Reshaping a minibinder for a winged helix-turn-helix protein

The target is a winged helix-turn-helix domain-containing protein from Actinomadura madurae, possibly just one domain of it. Its site is a largely nonpolar helical surface, rich in leucine and bordered by loops and a few charged side chains. All structures and binding effects described here are inferred by computation, and none has been observed in an experiment.

Target sequence: MDLTPTEYALLRYLMLNAGRVVTKEEILREVWKYAFSGETTVVETYVGYLRRKLDPLGTPLIVTRRGRGYQLRATE

Starting minibinder, 75 residues: MKKLSAEEEARIRAEYFDYQVEKIQKYKEKGGISKEELKKAFKAKIEEFHKKYGLSKKEIKLLKIFEKIFLASVQ

Predicted complex (target, then binder):
């Protein structure tokens, strides 16, 4: 499994906040150092990249909380 | 044992994550550390952090999840 720098930055942010639902807006601000004005699908795209690389390790680690954001599970 | 604030726990997670990234890079370098040395380093670092910070059981389980993720990145 190889992660790009952006994937590492996204993973880092999710891990620092493990157990807490982080919003798409927070992710854009913290990972993309955001010029947040119309870029609405990049977070979903990179979450998908991480899921593809992480889900084979066992129980899905990144959970989508519809209408709220994303969460890295604190337990297996 | 001492209880850590959420802010202190986040700082510790960041420190451990950054350590793992550095060690993964050392593993991947030509003439770098072995996979066995990498696994040993990750395990020892969790023990060091527990001694240094007094980690809860929950936090230790979380750092072991980080370890699992990063070890899979090299196998």
């Amino acid at each position: 499994m190889d992660l790009t720098p952006t994937e590492y930055a996204l993973l880092r942010y999710l891990m620092l906040n493990a157990g807490r639902v982080v919003t798409k807006e927070e992710i854009l601000r913290e990972v993309w150092k955001y010029a947040f004005s119309g870029e609405t699908t990049v977070v979903e795209t990179y979450v998908g990249y991480l899921r593809r690389k992480l889900d084979p390790l066992g129980t899905p680690l990144i959970v989508t909380r519809r209408g709220r954001g994303y969460q890295l599970r604190a337990t297996e | 044992m001492k209880k850590l604030s959420a802010e202190e726990e986040a700082r510790i997670r960041a420190e451990y994550f950054d350590y793992q990234v550095e060690k993964i890079q050392k593993y991947k370098e030509k003439g770098g550390i072995s996979k066995e040395e990498l696994k040993k380093a990750f395990k020892a670092k969790i023990e060091e952090f527990h001694k240094k910070y007094g980690l809860s059981k929950k936090e230790i389980k979380l750092l072991k999840i980080f370890e699992k993720i990063f070890l899979a990145s090299v196998q």

The binder meets the target with its first and third helices. From the first, Phe17 lies against target Tyr8, Leu11, Arg12 and Met15, while Asp18 and Lys28 form salt bridges with target Arg12 and Asp2, respectively. The third covers target Met15, Leu54, Leu57 and Leu61. Each mutant is made from and compared with the incumbent, the best design so far, which is initially the starting sequence.

What does Arg13→Met do in the binder's first helix? The mutant is predicted to bind worse. Arginine rests against target Leu16 and donates a hydrogen bond to its backbone. Methionine keeps the packing but has no donor in its side chain, so the missing hydrogen bond is the likely cost.

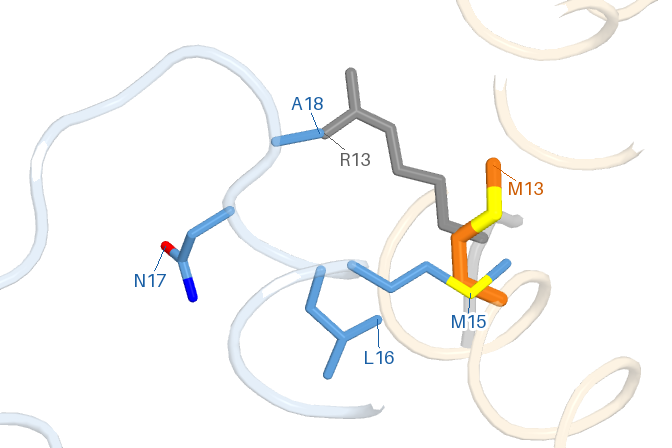
Binder Arg13→Met, with the old side chain in gray, the new one in orange, and target Met15, Leu16, Asn17 and Ala18 in blue. In every panel, a dashed line is a polar contact in that particular model; the description keeps to bonds found in a majority of the models.

How does Phe66→Leu fare in the third helix? Predicted affinity is about the same, and the incumbent stays. Both side chains touch target Met15, while neighboring contacts shift: binder Leu62 gains that methionine and Phe17 loses it, for example. An aromatic ring appears unnecessary here.

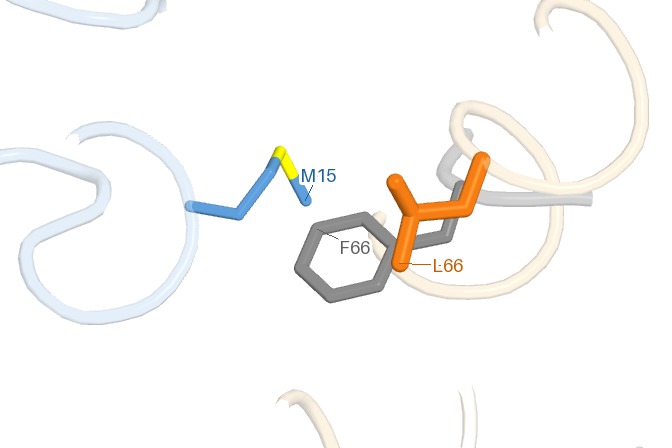
Binder Phe66→Leu beside target Met15.

What follows from Ile69→Asp, a turn farther along that helix? This mutant is expected to be a far weaker binder. Isoleucine sits among target Met15, Leu54, Leu57 and Leu61, whereas the aspartate version cannot be placed reliably on the target. Burying a carboxylate there would strip away its water without supplying a polar partner, which plausibly explains the loss.

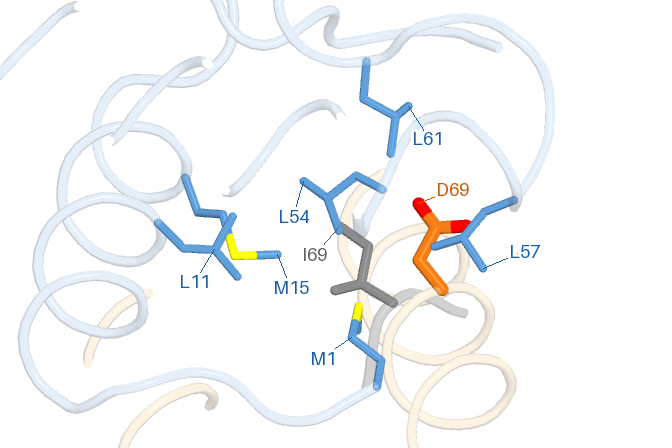
Binder Ile69→Asp, laid onto the incumbent's pose, among target Met15, Leu54, Leu57 and Leu61.

And what of Phe17→Asp in the first helix? It is predicted to destabilize the complex greatly. The phenyl ring spans target Tyr8, Leu11, Arg12 and Met15, and with aspartate no dependable bound arrangement emerges. Although an acid could in principle pair with target Arg12, that prospect seems a poor substitute for a broad nonpolar surface.

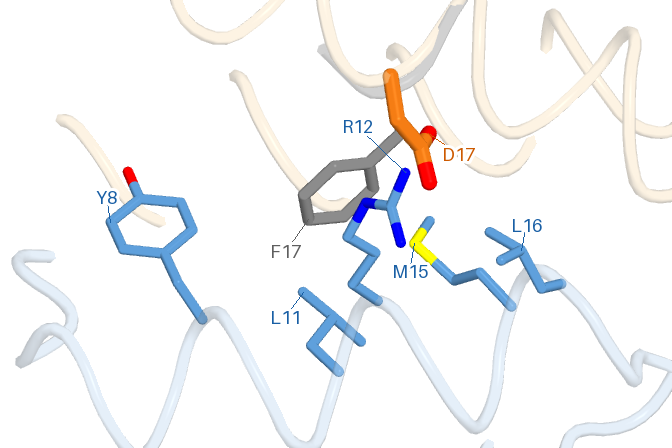
Binder Phe17→Asp, superimposed on the incumbent's pose, with target Tyr8, Leu11, Arg12 and Met15.

How does the binder respond to Val21→Ile? It is predicted to bind about as well as before, so valine remains. Either branched side chain reaches from the first helix to target Tyr8, and the extra carbon finds no new partner. Elsewhere, binder Lys58 picks up target Thr75, while binder Lys28 parts from target Asp2 and binder Ala72 from target Leu57.

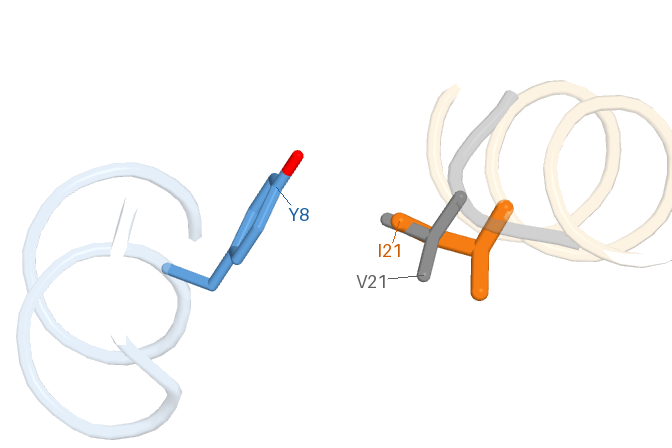
Binder Val21→Ile next to target Tyr8.

What is the effect of Lys68→Tyr in the third helix? The mutant is a poorer predicted binder. Both residues lie against target Leu57 and hydrogen-bond to its backbone. Binder Phe17 loses touch with target Leu11 and binder Ile65 gains target Ala74, but these shifts do not clearly explain the decline.

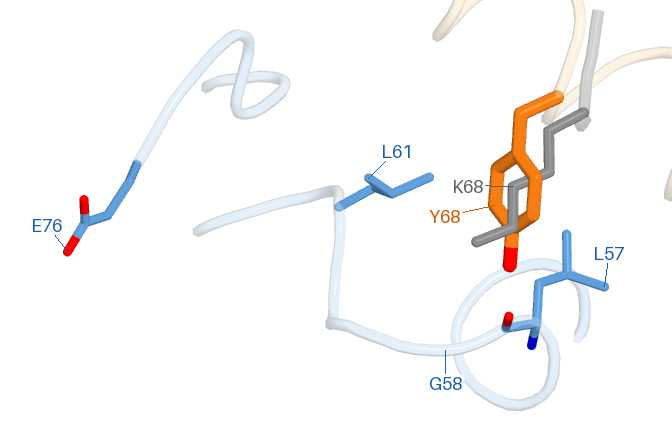
Binder Lys68→Tyr near target Leu57, Gly58 and Leu61.

Where does Lys28→Asn leave the design? Predicted affinity is essentially unchanged, and lysine is kept. The shorter, neutral asparagine gives up the first helix's salt bridge to target Asp2 and has no lasting contact of its own. That bridge probably contributes little, as is common when water competes for both charges.

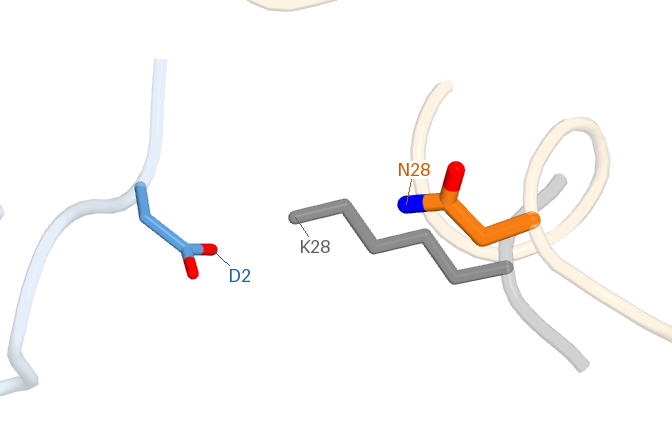
Binder Lys28→Asn with target Asp2.

What happens when Phe17→Gln and Ile69→Ser are made together? The double mutant is predicted to bind far worse. The original residues flank target Met15 from separate helices and cover the leucines around it, and without them the binder's position is uncertain. Neutral polar groups apparently cannot replace this packing either, although the damage cannot be apportioned between the mutations.

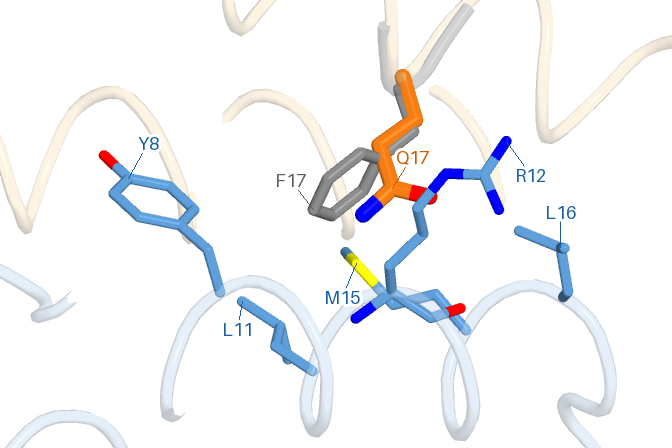
Binder Phe17→Gln from the double mutant, laid onto the incumbent's pose, with target Tyr8, Leu11, Arg12 and Met15.

How does the pair Asp18→Ser and Phe70→Tyr compare with the incumbent? Its predicted affinity is much lower. In the incumbent, Asp18 pairs with target Arg12, and Phe70 contacts target Tyr8 and Met15. The mutant yields no trustworthy complex to inspect. Removing the salt bridge, bringing a hydroxyl into nonpolar surroundings, or both could be responsible.

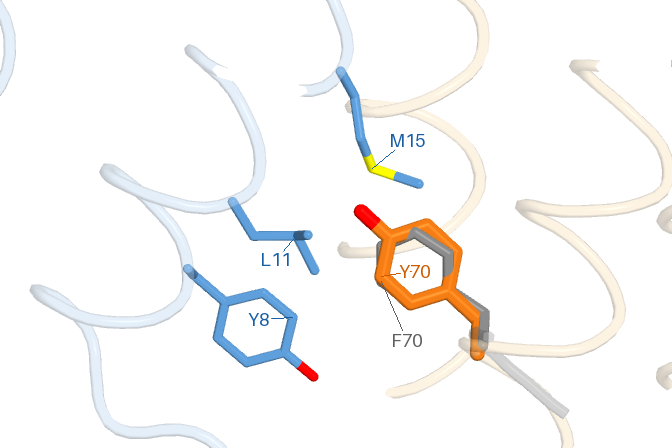
Binder Phe70→Tyr from the double mutant, overlaid on the incumbent's pose, with target Tyr8, Leu11 and Met15.

What comes of Arg13→Val in the first helix? The mutant is expected to be a weaker binder. Its placement is too uncertain for contacts to be assigned, but valine's side chain cannot reproduce arginine's hydrogen bond to the backbone of target Leu16. Together with the methionine result, this suggests that a nonpolar group is not enough here.

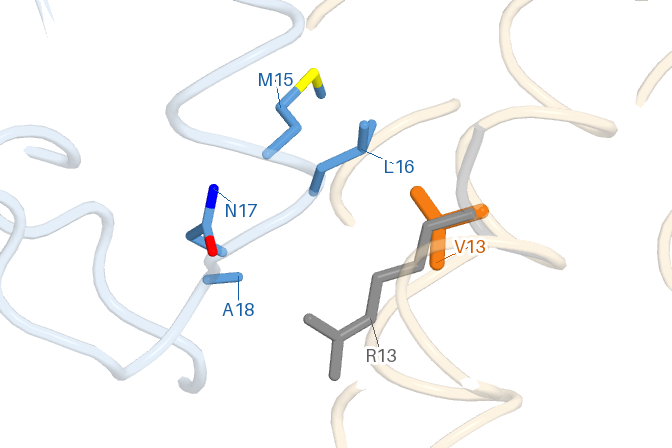
Binder Arg13→Val, set onto the incumbent's pose, beside target Met15 through Ala18.

What does Ser73→Ile do near the end of the third helix? It is predicted to stabilize the complex, and the mutant becomes the incumbent. Serine touches target Met1, whereas isoleucine settles against target Leu3. A larger hydrocarbon side chain probably suits this nonpolar edge because it shields more of the surface from water.

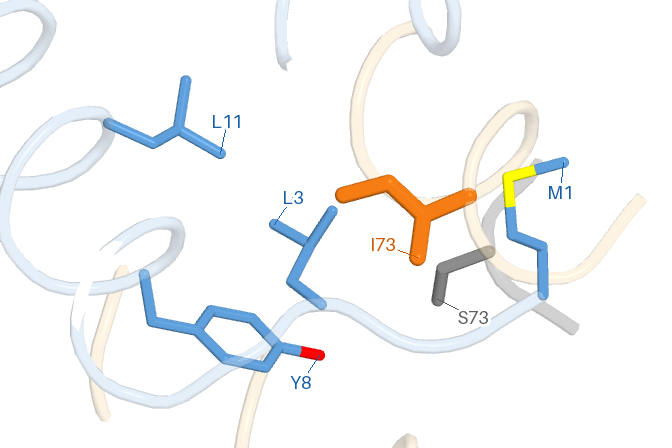
Binder Ser73→Ile with target Met1, Leu3, Tyr8 and Leu11.

With Ile73 in place, how does Ile65→Phe fare in the same helix? Predicted affinity is lower. In this incumbent, Ile65 meets target Leu61, Thr75 and Glu76, and the ring trades Glu76 for Ala74. Binder Phe66 gains target Leu72, but binder Lys68 no longer packs against target Leu57, nor binder Ile69 against target Met15. The bulky ring may be unseating the neighboring turn of the helix.

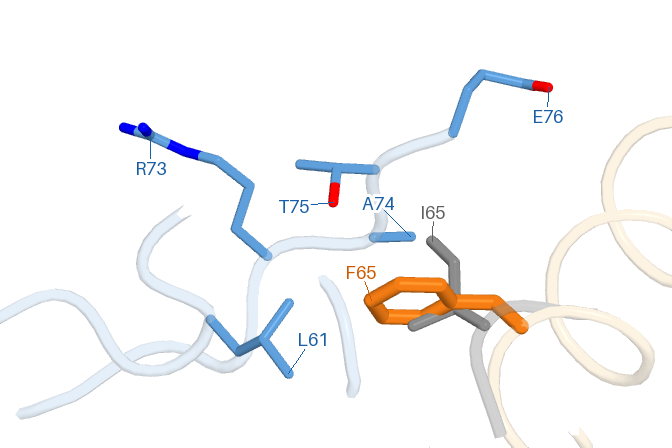
Binder Ile65→Phe near target Leu61, Ala74, Thr75 and Glu76.

What does Phe66→Leu do in the design carrying Ile73? It gives a comparable predicted binder and is not adopted. Leucine again preserves the contact with target Met15. Binder Arg13 shifts its contacts toward that methionine and binder Ile65 loses target Thr75, with no evident net effect.

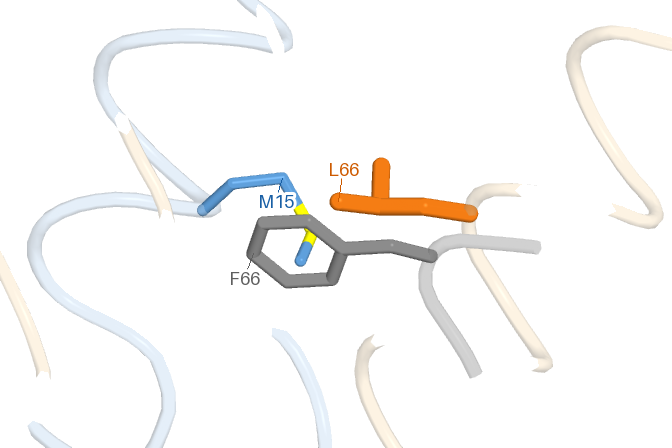
Binder Phe66→Leu against target Met15.

How about Ile65→Leu, which swaps one isomer for another? The mutant is predicted to bind neither better nor worse, so isoleucine stays. Leucine holds on to target Leu61 but lets go of Thr75 and Glu76 at the target's tail. Those terminal contacts seem dispensable, and comparison with phenylalanine suggests that a medium-sized aliphatic side chain fits this spot.

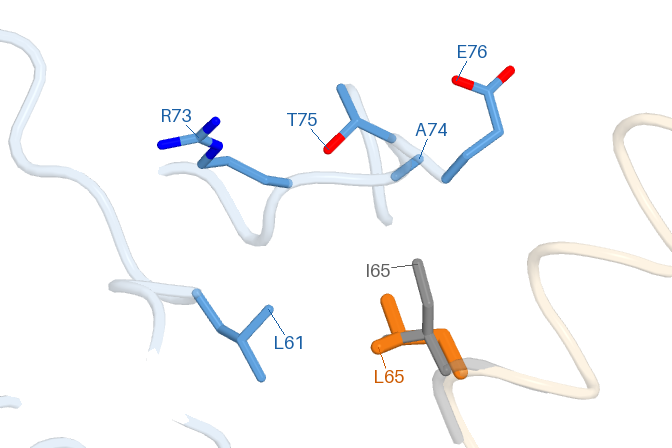
Binder Ile65→Leu with target Leu61, Thr75 and Glu76.

What results from combining Leu62→Tyr and Phe66→Met on adjacent turns of the third helix? The mutant is expected to be a stronger binder, and both mutations pass into the incumbent. Leu62 touches target Ala18 and Ala74, and tyrosine keeps these while extending to target Leu72 and Arg73. Met66 takes over the contact with target Met15. Among other shifts, binder Ile73 gains target Tyr8 and the Lys28 salt bridge disappears. The tyrosine's wider coverage is a plausible cause, but flexible methionine may contribute, and neither mutation is tested alone.

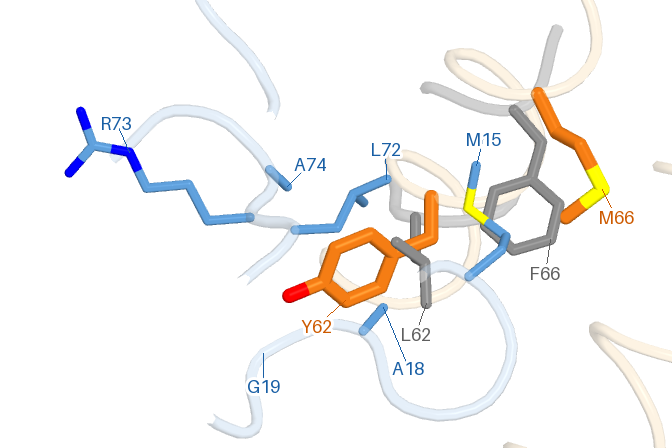
Binder Leu62→Tyr and Phe66→Met with target Met15, Ala18, Leu72, Arg73 and Ala74.

What is the consequence of Ala72→Ser, late in the third helix? Predicted affinity holds about level, and alanine is retained. Both small residues rest on target Leu57. A hydrogen bond between the backbones of binder Ala72 and target Met1 is absent with serine, apparently at little cost.

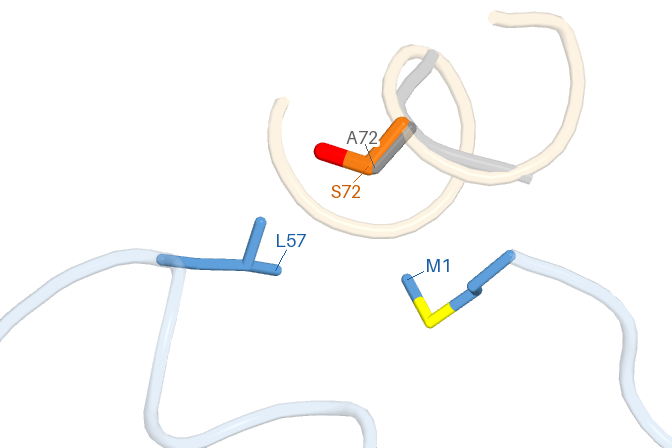
Binder Ala72→Ser near target Met1 and Leu57.

How does Gln20→Ser in the first helix turn out? The mutant is a better predicted binder and replaces the incumbent. Neither residue makes a persistent contact with the target. Binder Lys28 regains its bridge to target Asp2, while binder Tyr62 loses target Arg73 and binder Phe70 loses target Tyr8. Since removing that bridge made little difference earlier, the contacts leave the gain unexplained, and the effect may be indirect.

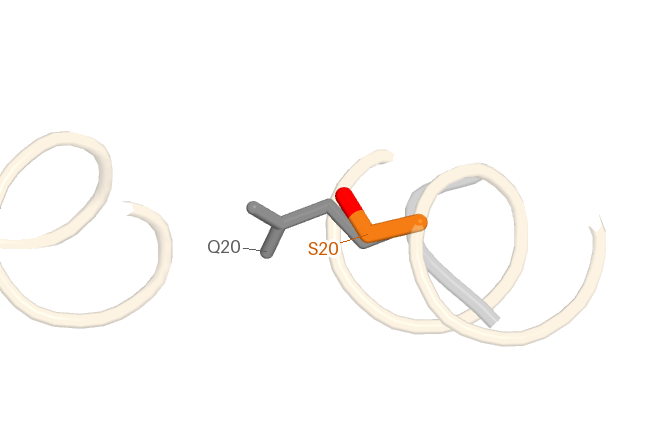
Binder Gln20→Ser, with no target residue close enough to be drawn.

What does the binder make of Arg13→Asn? It is predicted to bind worse. In this incumbent, arginine hydrogen-bonds to the backbones of target Met15 and Leu16 and leans on target Ala18. Asparagine keeps only the bond to Met15. Taken with methionine and valine, it suggests that the position needs both reach and hydrogen-bond donors.

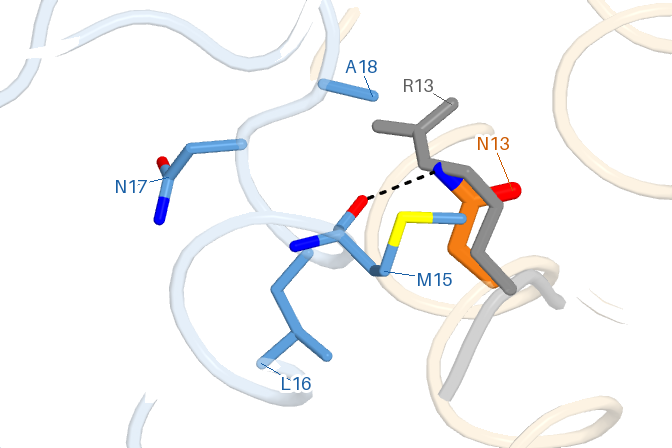
Binder Arg13→Asn beside target Met15, Leu16 and Ala18.

The best design overall carries Gln20→Ser, Leu62→Tyr, Phe66→Met and Ser73→Ile. It is expected to be a far stronger binder than the starting design, and its interface is modelled with confidence.

Final sequence: MKKLSAEEEARIRAEYFDYSVEKIQKYKEKGGISKEELKKAFKAKIEEFHKKYGLSKKEIKYLKIMEKIFLAIVQ

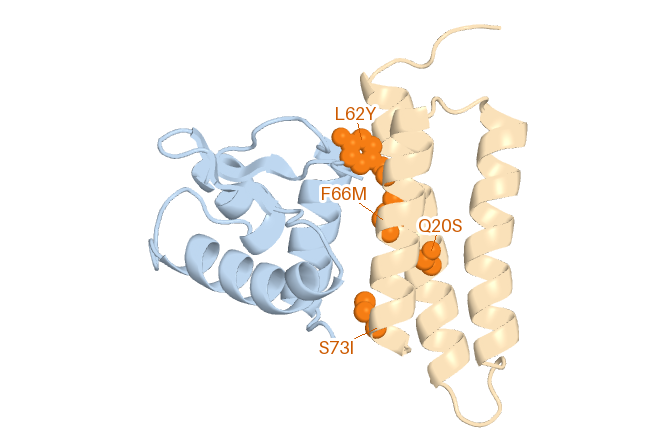
The whole final complex, with the target in pale blue, the binder in pale orange, and side chains that differ from the start as orange spheres.

For this target, the predictions favor a hydrophobic center, with binder Phe17 against target Tyr8, Leu11 and Arg12, and binder Ile69 against target Leu11 and Leu54. Around it, they favor isoleucine at binder position 73 for the target's nonpolar N-terminal edge, isoleucine or leucine at 65 for target Leu61, and Tyr62 together with Met66 to cover target Met15, Ala18, Leu72 and Ala74. At the rim, they prefer the binder's long Arg13 and Lys68, which hydrogen-bond to the target's backbone, and Ser20 helps for reasons that remain unclear. Binder positions 21, 28, 66 and 72 tolerate the single replacements tried.

The predictions argue against aspartate at binder position 17 or 69, neutral polar residues at both together, nonpolar or short side chains at 13, and the aromatic replacements tried at 65 and 68. They also favor keeping binder Asp18, the partner of target Arg12, along with Phe70, since changing them together to serine and tyrosine sharply lowers predicted affinity.